# A helical minibinder against a Verrucomicrobiota PABS domain protein

The starting design is a 68-residue minibinder that lays two helices, joined by a loop, against a PABS domain-containing protein from Verrucomicrobiota. All structures here are generated by a model, and the effects on binding are predicted from them, not measured.

Target sequence: MSTTASYSEQHMAELACSTLPAKPRILIGGLGFGFTLRRVLELSPPDAIVDVAELLPEIVAWNREFLQSVNGDLLDDPRVRIHVRDVAELIDRCGQDRYHAILLDVDNSPDPLVQQGNARLYNRGGITRTTAALHPKGRVVFWSANRDKHFAESLGRVFKQVECVGAKAYPQAKKITHTLFVADRD

Starting binder sequence: SELEVDEDEVDELLGEEERRMLRKLLPARKDDDNPEAREEAREMFEFLAEFFRDRDRRLRRRRRRRRR

In silico complex, binder last:
């Protein structure tokens, strides 16, 4: 409901879910405050399956405890499956249950510290494994604080269609604050 | 006079900065032995949830009242 506080999450979801087929499978890396999930559900048909990977069980509990008045019973939507684990594990184990959309909102700051194994998602191996988890014509969207030319090139080695979208923190903002990398699998 | 654009801009900047701060407070999953940091993160999450709720109420009130 609040459009301005959640704009970047909504923008990411709108890019990822722009052309969903019937019965789509969607993977969201990270629950946060639930705004990405909320927008994905608004854009998804009732027969969608939406897997949410959240590494910290406290975040899931706090969404239930503190955010019901903002998001309602979001986590109880029958399309939603919450997994308290690293999103990389769901990517690696999806088998033939591939995703039509994958949304990765993980911190890829220049600081190379522990970021839920985030460097692993953004390196060549991670990009390759993400591609294997996508349906043909499936889409992955990566959130990044930076316009990372090397990451765009790495995506381009695997995906034939890659778009770098300079994005705003909110609709009325005058400056670009982050980049959304949109990659479509053949 | 109150301008919807100015309040929305301030609310968005505060919300963005507070989300970023929460990310820095949340430890890796293995930080179960630091209950003080976990409690601090819980308090910040609760604060931000209240912030988003209060902001949502303000936006709905302004839309219904219309400025004329």
């Amino acid at each position: 409901m609040s459009t301005t506080a959640s704009y970047s999450e909504q923008h990411m979801a709108e890019l990822a879910c722009s052309t969903l087929p019937a019965k789509p499978r969607i993977l969201i890396g990270g629950l946060g405050f639930g705004f990405t999930l909320r927008r994905v559900l608004e854009l998804s048909p009732p027969d969608a399956i939406v897997d949410v990977a959240e590494l910290l069980p406290e975040i899931v509990a706090w969404n239930r405890e503190f955010l019901q008045s903002v998001n309602g019973d979001l986590l109880d939507d029958p399309r939603v499956r919450i997994h308290v684990r690293d999103v990389a594990e769901l990517i690696d184990r999806c088998g033939q249950d591939r995703y039509h959309a994958i949304l990765l909102d993980v911190d890829n700051s220049p600081d190379p510290l522990v970021q839920q194994g985030n460097a692993r998602l953004y390196n060549r191996g991670g990009i390759t494994r993400t591609t294997a988890a996508l349906h043909p014509k499936g889409r992955v969207v990566f959130w990044s604080a930076n316009r990372d030319k090397h990451f765009a090139e790495s995506l381009g080695r695997v995906f034939k269609q890659v778009e770098c979208v300079g994005a705003k923190a909110y609709p009325q903002a005058k400056k670009i604050t982050h980049t959304l990398f949109v990659a479509d699998r053949d | 006079s109150e301008l919807e654009v100015d309040e929305d801009e301030v609310d968005e900047l505060l919300g963005e900065e507070e989300r970023r701060m929460l990310r820095k407070l949340l430890p890796a999953r293995k930080d179960d032995d630091n209950p003080e940091a976990r409690e601090e993160a819980r308090e910040m999450f609760e604060f931000l949830a209240e912030f988003f709720r209060d902001r949502d109420r303000r936006l709905r009130r302004r839309r219904r009242r219309r400025r004329r």

Along the binder's first helix, E9 and E12 rest on target Y170, R19 forms a salt bridge with target E9, and both R19 and L22 touch target F33. Binder L26 lies against target L56, I59 and W62.

The second helix covers a largely hydrophobic surface. Binder F45 sits among target F33, I59, W62, N63, F66 and L67, while binder F52 meets target F33, F35 and V70. Binder R42 adds a salt bridge to target E65.

Each variant is made from, and compared with, the parent sequence, meaning the best design up to that point.

## The aromatic surface at target F33, W62 and F66

The first variant combines V5E, R19V, F45M and D56N, and is a far poorer predicted binder. It cannot be placed reliably on the target. Binder V5 and D56 have no stable contacts to lose, so the likelier causes are removal of the R19 charge or of the central F45 ring, though this variant cannot separate them.

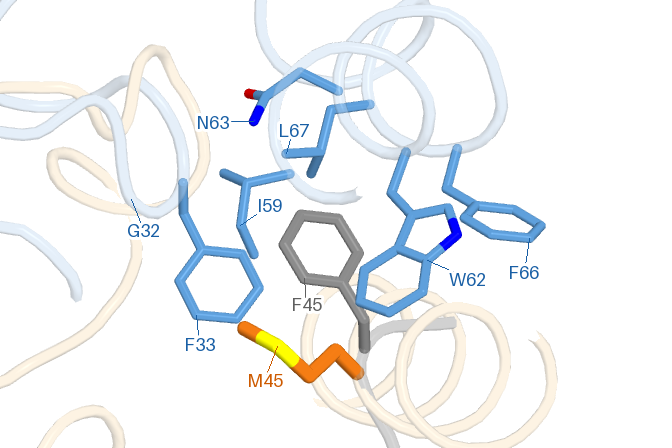
F45M overlaid on the parent pose near target F33, W62 and F66, with the old side chain gray, the new one orange and target residues blue. Dashes in these pictures mark polar contacts in a single prediction; the discussion ignores those that don't recur across predictions.

For E46W alone, the predicted effect is strongly negative. Binder E46 lies against target F66, and with tryptophan there, no dependable binding arrangement emerges. An aromatic neighbor might seem to suit another ring, but the bulky indole may not fit beside it.

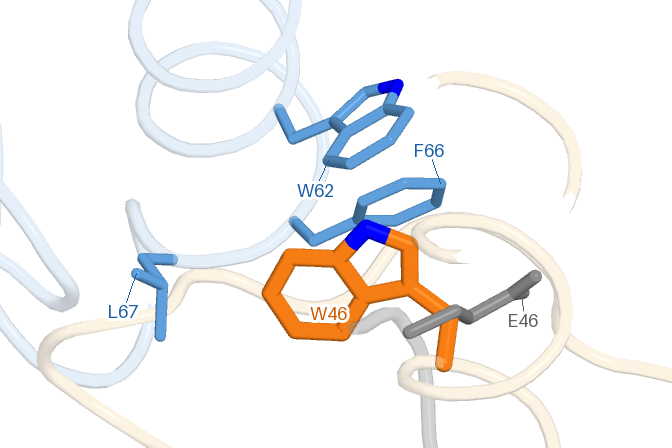
E46W overlaid on the parent pose, beside target W62, F66 and L67.

With L13I, R29A, F45M and E46R together, the modelled interface deteriorates severely. In the parent sequence, L13 has no lasting contact and R29 only grazes target L55, P57 and V84, whereas F45 and E46 both lean on target F66. Disturbing that pair is a plausible cause, but the variant's placement is too uncertain to check.

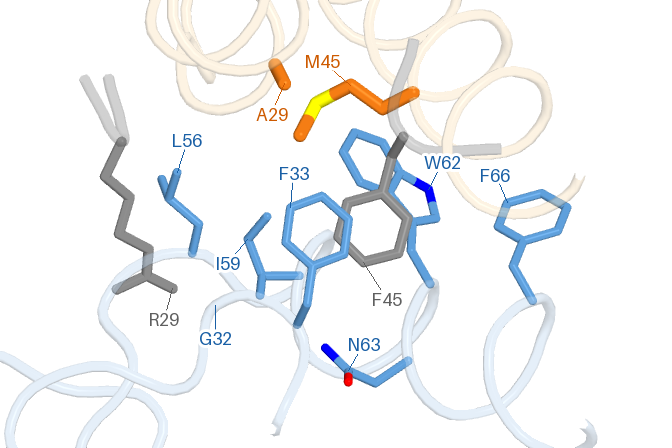
F45M and R29A overlaid on the parent pose, with target F33, L56, W62 and F66.

On its own, R19V has an essentially neutral predicted effect. Valine keeps the contact with target F33 but gives up the salt bridge to target E9, and binder R55 leaves target A5. The bridge appears dispensable in this pose, so R19V alone is unlikely to explain the first variant. The starting design remains the parent sequence.

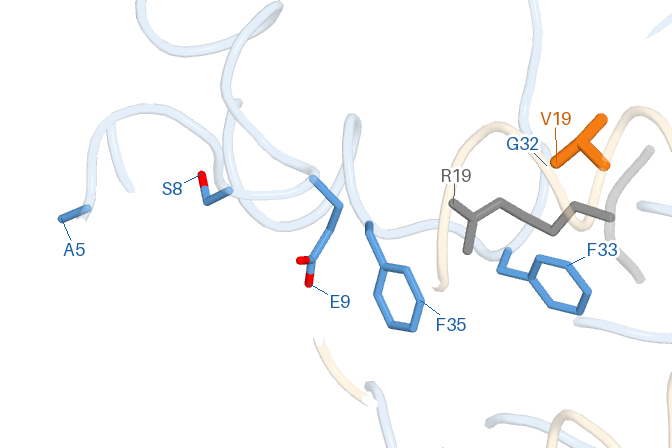
R19V beside target E9, F33 and F35.

The variant with D11E and R29M is predicted to bind more tightly. Binder position 11 makes no stable contact with either side chain, while M29 settles against target E58 and W62, where arginine had hardly engaged the surface. The pose shifts, with binder L26 trading target W62 for P110. A flexible nonpolar chain against the tryptophan is the likelier source of the gain, although it is not isolated. Both changes enter the parent sequence.

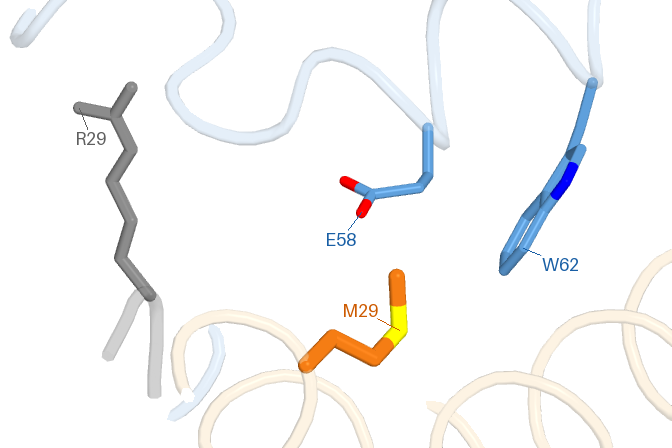
R29M beside target E58 and W62, with the old binder overlaid on the new pose.

## Packing along the two helices

The combination of E12F, R53H, D56E and R63T is strongly disfavored by the calculation. In the parent sequence, R53 hydrogen-bonds to target S69 and the backbone of target F66, E12 touches target Y170, and R63 touches target M1. The shorter histidine may be unable to reach arginine's partners, but there is no trustworthy pose to confirm this.

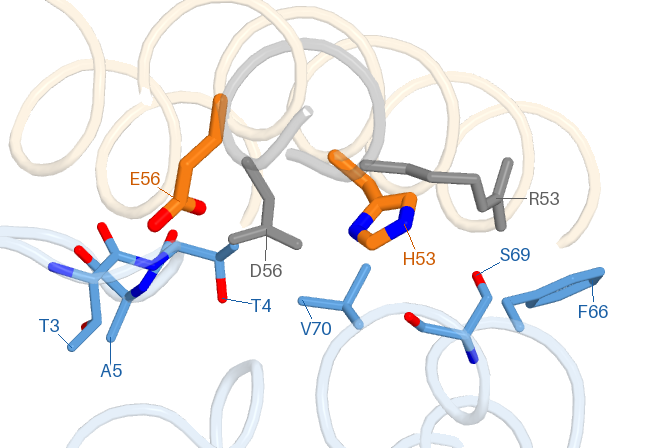
R53H and D56E overlaid on the parent pose, near target F66, S69 and V70.

Pairing L22F with E46R gives a much poorer predicted binder. The original side chains contact target F33 and F66 respectively, and the variant finds no well-defined position. Every replacement of binder E46 so far accompanies a large loss, which casts suspicion on the charge reversal without clearing the phenylalanine.

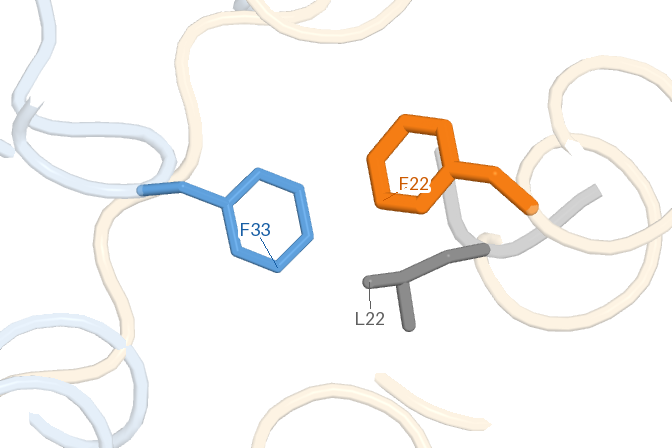
L22F overlaid on the parent pose, next to target F33.

L13I with E46W is predicted to bind far more weakly. Binder L13 only brushes target Y170, while E46 still rests on target F66. The variant has no reliable placement, as with E46W alone, so the tryptophan is probably enough to account for the result.

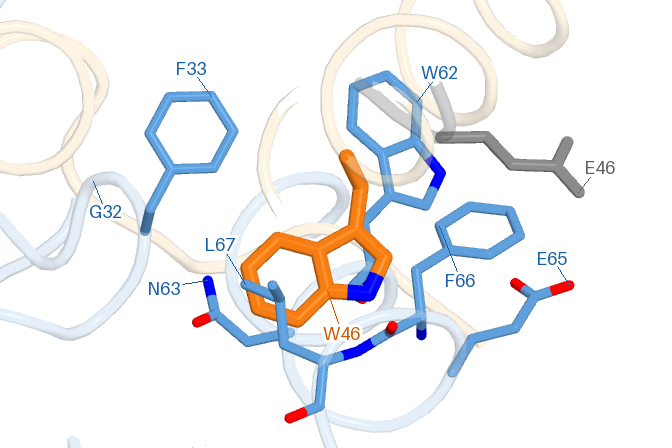
E46W overlaid on the parent pose, with target W62, E65, F66 and L67.

When A41G and D56N are made together, the predicted effect is large and negative. Binder A41 touches target W62, D56 has no steady partner, and the variant's pose is unresolved. Glycine removes the contacting methyl group and generally loosens a helix, which could matter here, but D56N cannot be excluded.

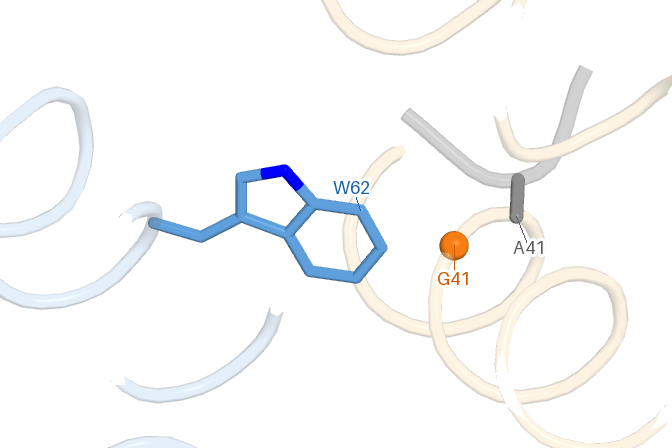
A41G next to target W62.

The calculation heavily disfavors L22F combined with F45Y. Binder L22 touches target F33, and F45 is surrounded by target F33, I59, W62, F66 and L67. Tyrosine would bring a hydroxyl into this nonpolar site, where it may lack room or a hydrogen-bond partner. With two changes and no secure pose, that remains an inference.

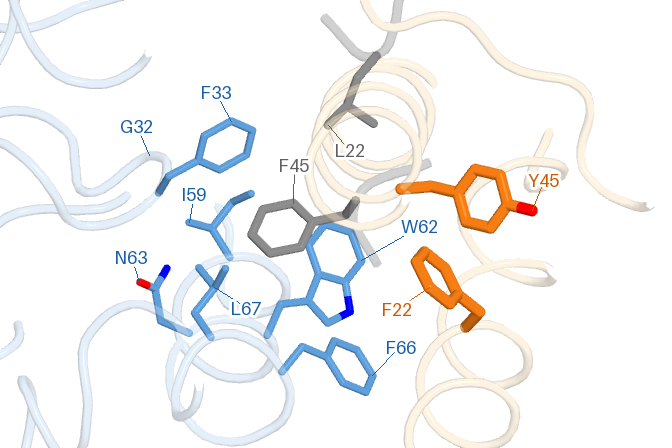
F45Y and L22F among target F33, I59, W62, F66 and L67.

With G15Y, L22F, R38M and A41G, the modelled interface improves. Where binder G15 had no stable contact, Y15 lies against target A5, S6, E9, F33 and F35 and hydrogen-bonds to that glutamate. Binder F22 keeps target F33 and adds I59. Binder M38 exchanges a salt bridge with target E58 for packing against E58 and W62, while G41 scarcely reaches that tryptophan.

The pose shifts, bringing binder R23 onto target W143 and taking L26 off target L56 and P110. Tyrosine supplies the most conspicuous new contacts, but no single change can be credited. L22F and A41G, previously seen only in poorer variants, are at least tolerated in this company. All four changes are carried forward.

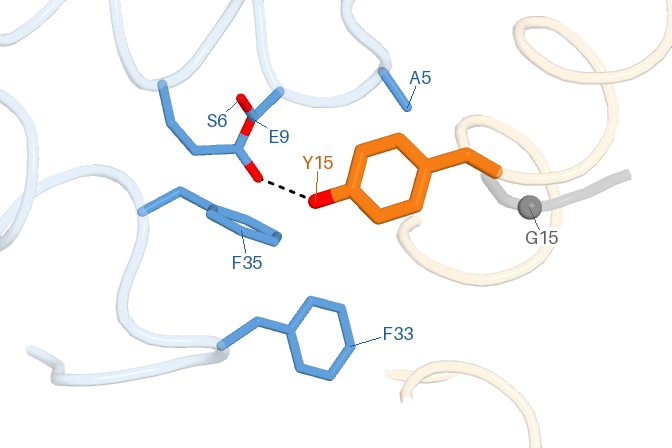
G15Y with target A5, S6, E9, F33 and F35.

## The binder's loop and first helix

The single change D32R makes a far poorer predicted binder. Binder D32, in the loop, has no regular target contact, and arginine there forms a salt bridge with target E58. However, the binder moves: its Y15 loses both packing and hydrogen bonding to target E9, its E18 comes near that same negative charge, and its own E9 leaves target Y170. The new bridge seems to cost more elsewhere than it gains locally.

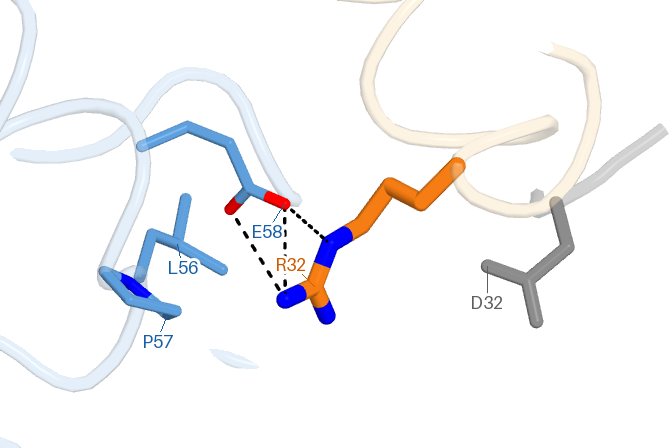
D32R near target L56, P57 and E58, with the old binder overlaid on the new pose.

E12L is favored by the calculation. Binder E12 touches target T3 and Y170, whereas leucine fits against target Y7, A169 and Y170. Two aromatic rings and an alanine plausibly suit a nonpolar side chain better than a carboxylate. Nearby, binder Y15 gains target Y7 while losing F35, and binder E16 gains a hydrogen bond to target S8 and contact with T177. The change joins the parent sequence.

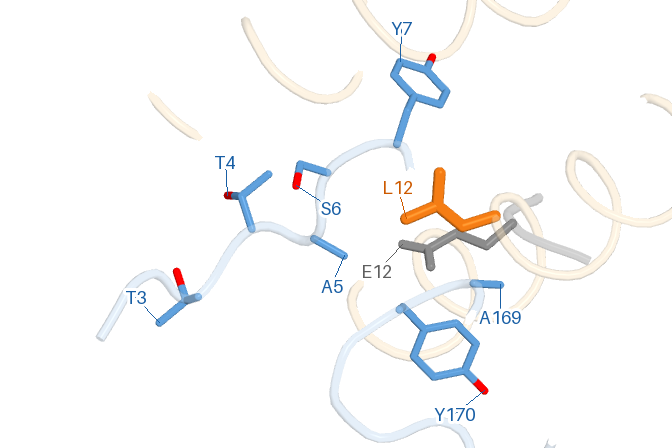
E12L with target T3, Y7, A169 and Y170.

A variant carrying M21G and F45M is predicted to bind more weakly. Binder position 21 is off the interface before and after. M45 retains target F33, W62, F66 and L67 but not N63, and binder L12 and Y15 both lose target Y7. Methionine may fill the aromatic site less well than a flat ring, and glycine may destabilize the first helix.

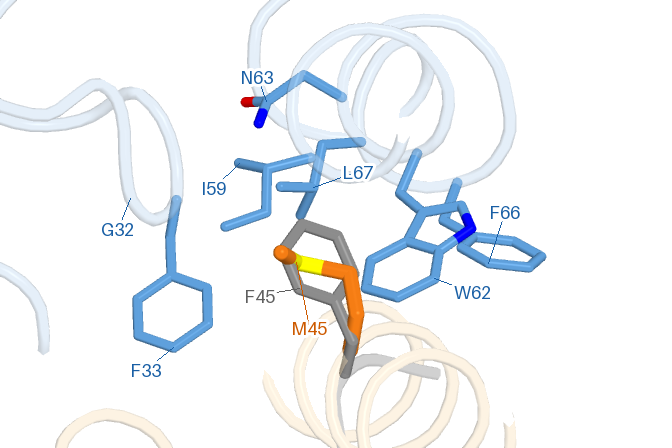
F45M among target F33, W62, N63, F66 and L67.

The modelled interface deteriorates sharply with L14D and M29A. Binder M29 covers target L56 and W62, which alanine no longer reaches, and L12 and Y15 again lose target Y7. This fits a useful role for the methionine. Binder position 14 makes no stable contact in either form, though aspartate is a poor helix former and could contribute indirectly.

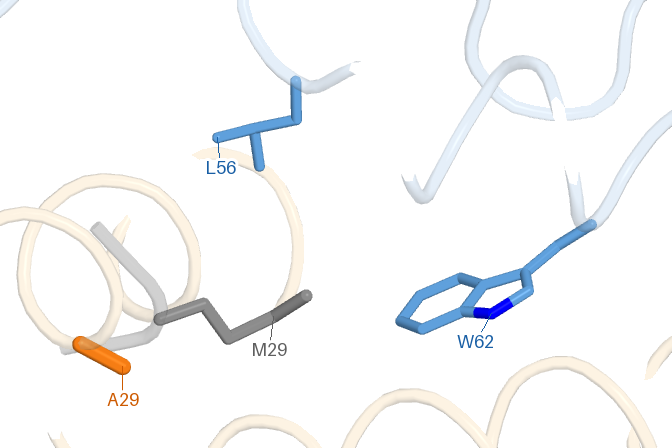
M29A beside target L56 and W62.

For V10I, L12E, E16R and R53V together, the predicted effect is negative. Binder position 10 stays clear of the target, and the restored E12 keeps target Y170 but loses Y7 and A169. Binder R16 removes a like-charge pairing with target E9, yet forfeits the hydrogen bond to target S8. Binder V53 touches target V70 instead of bonding to the F66 backbone. The pose shifts and binder Y15 loses packing too, so the cost may be spread over several sites.

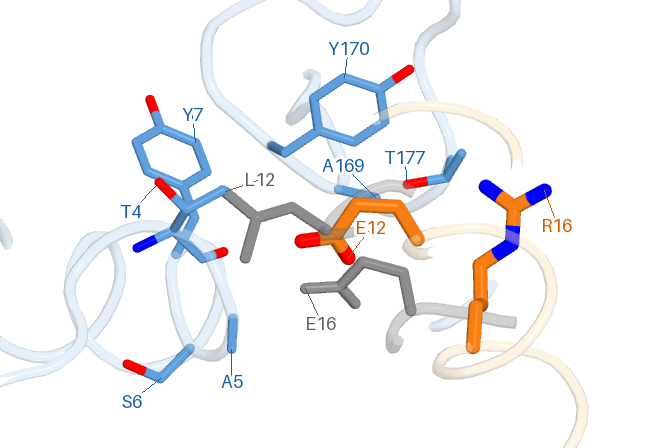
L12E and E16R with target Y7, A169, Y170 and T177.

D32R, now in the parent sequence containing L12, is again strongly disfavored by the calculation. The arginine pairs with target E58 and touches L56, but the binder shifts, its E9 leaving target Y170 and its L12 and Y15 leaving target Y7. The repeat suggests that this loop contact competes with the seating of the first helix.

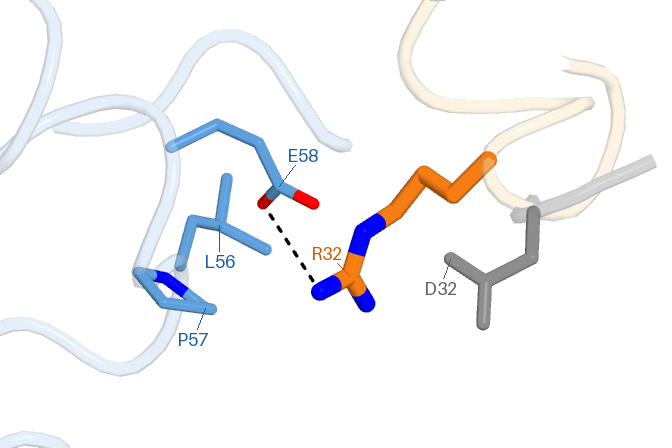
D32R beside target L56, P57 and E58, with the old binder superimposed on the new pose.

Combining L13W, R19K, R20W and G41F yields much weaker predicted binding. By now binder R19 hydrogen-bonds to target S8 and forms salt bridges with target E9 and D105. Lysine, which lacks arginine's branched hydrogen-bonding tip, only lies against target W143. Neither new tryptophan finds a lasting contact, and although binder F41 reaches target W62, the pose shifts. Loss of the polar network may contribute, but it is not isolated, and R19V was neutral before that network formed.

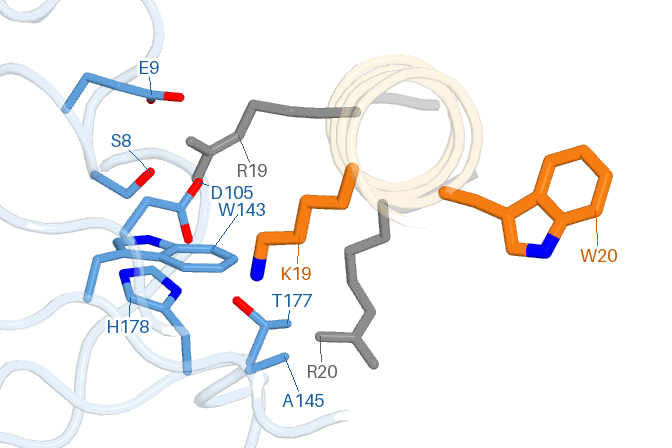
R19K and R20W with target S8, E9, D105 and W143.

## The interface as a whole

The best design overall carries D11E, E12L, G15Y, L22F, R29M, R38M and A41G. It is a far better predicted binder than the starting design, and its interface is modelled with confidence.

Final binder sequence: SELEVDEDEVELLLYEEERRMFRKLLPAMKDDDNPEAMEEGREMFEFLAEFFRDRDRRLRRRRRRRRR

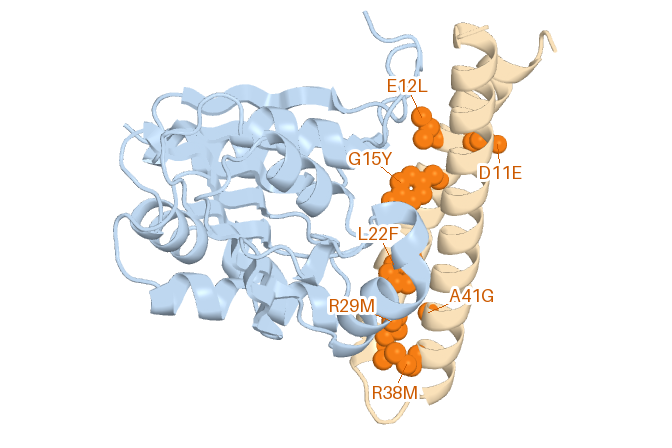
The final complex, with the target pale blue, the binder pale orange and side chains that differ from the start as orange spheres.

The predictions favor aromatic and nonpolar side chains over the target's hydrophobic surface. Binder F22, F45 and F52 gather around target F33, with F45 also reaching W62 and F66, and binder M29 and M38 both lie against target W62. On the first helix, leucine is preferred to glutamate at position 12, facing target Y7, A169 and Y170, and this is the only gain traced to a single change. Tyrosine at binder position 15 offers both packing and a hydrogen bond to target E9.

Around this core, the favored design keeps long polar side chains: binder E16 reaches target S8, R19 and R23 pair with target D105, R42 pairs with target E65, and R53 bonds to the backbone of target F66.

The predictions argue most directly against tryptophan at binder position 46 and arginine at 32. Less certainly, because the evidence comes from combined changes, they also disfavor arginine at 46, methionine or tyrosine at 45, alanine at 29, and shorter replacements for R53.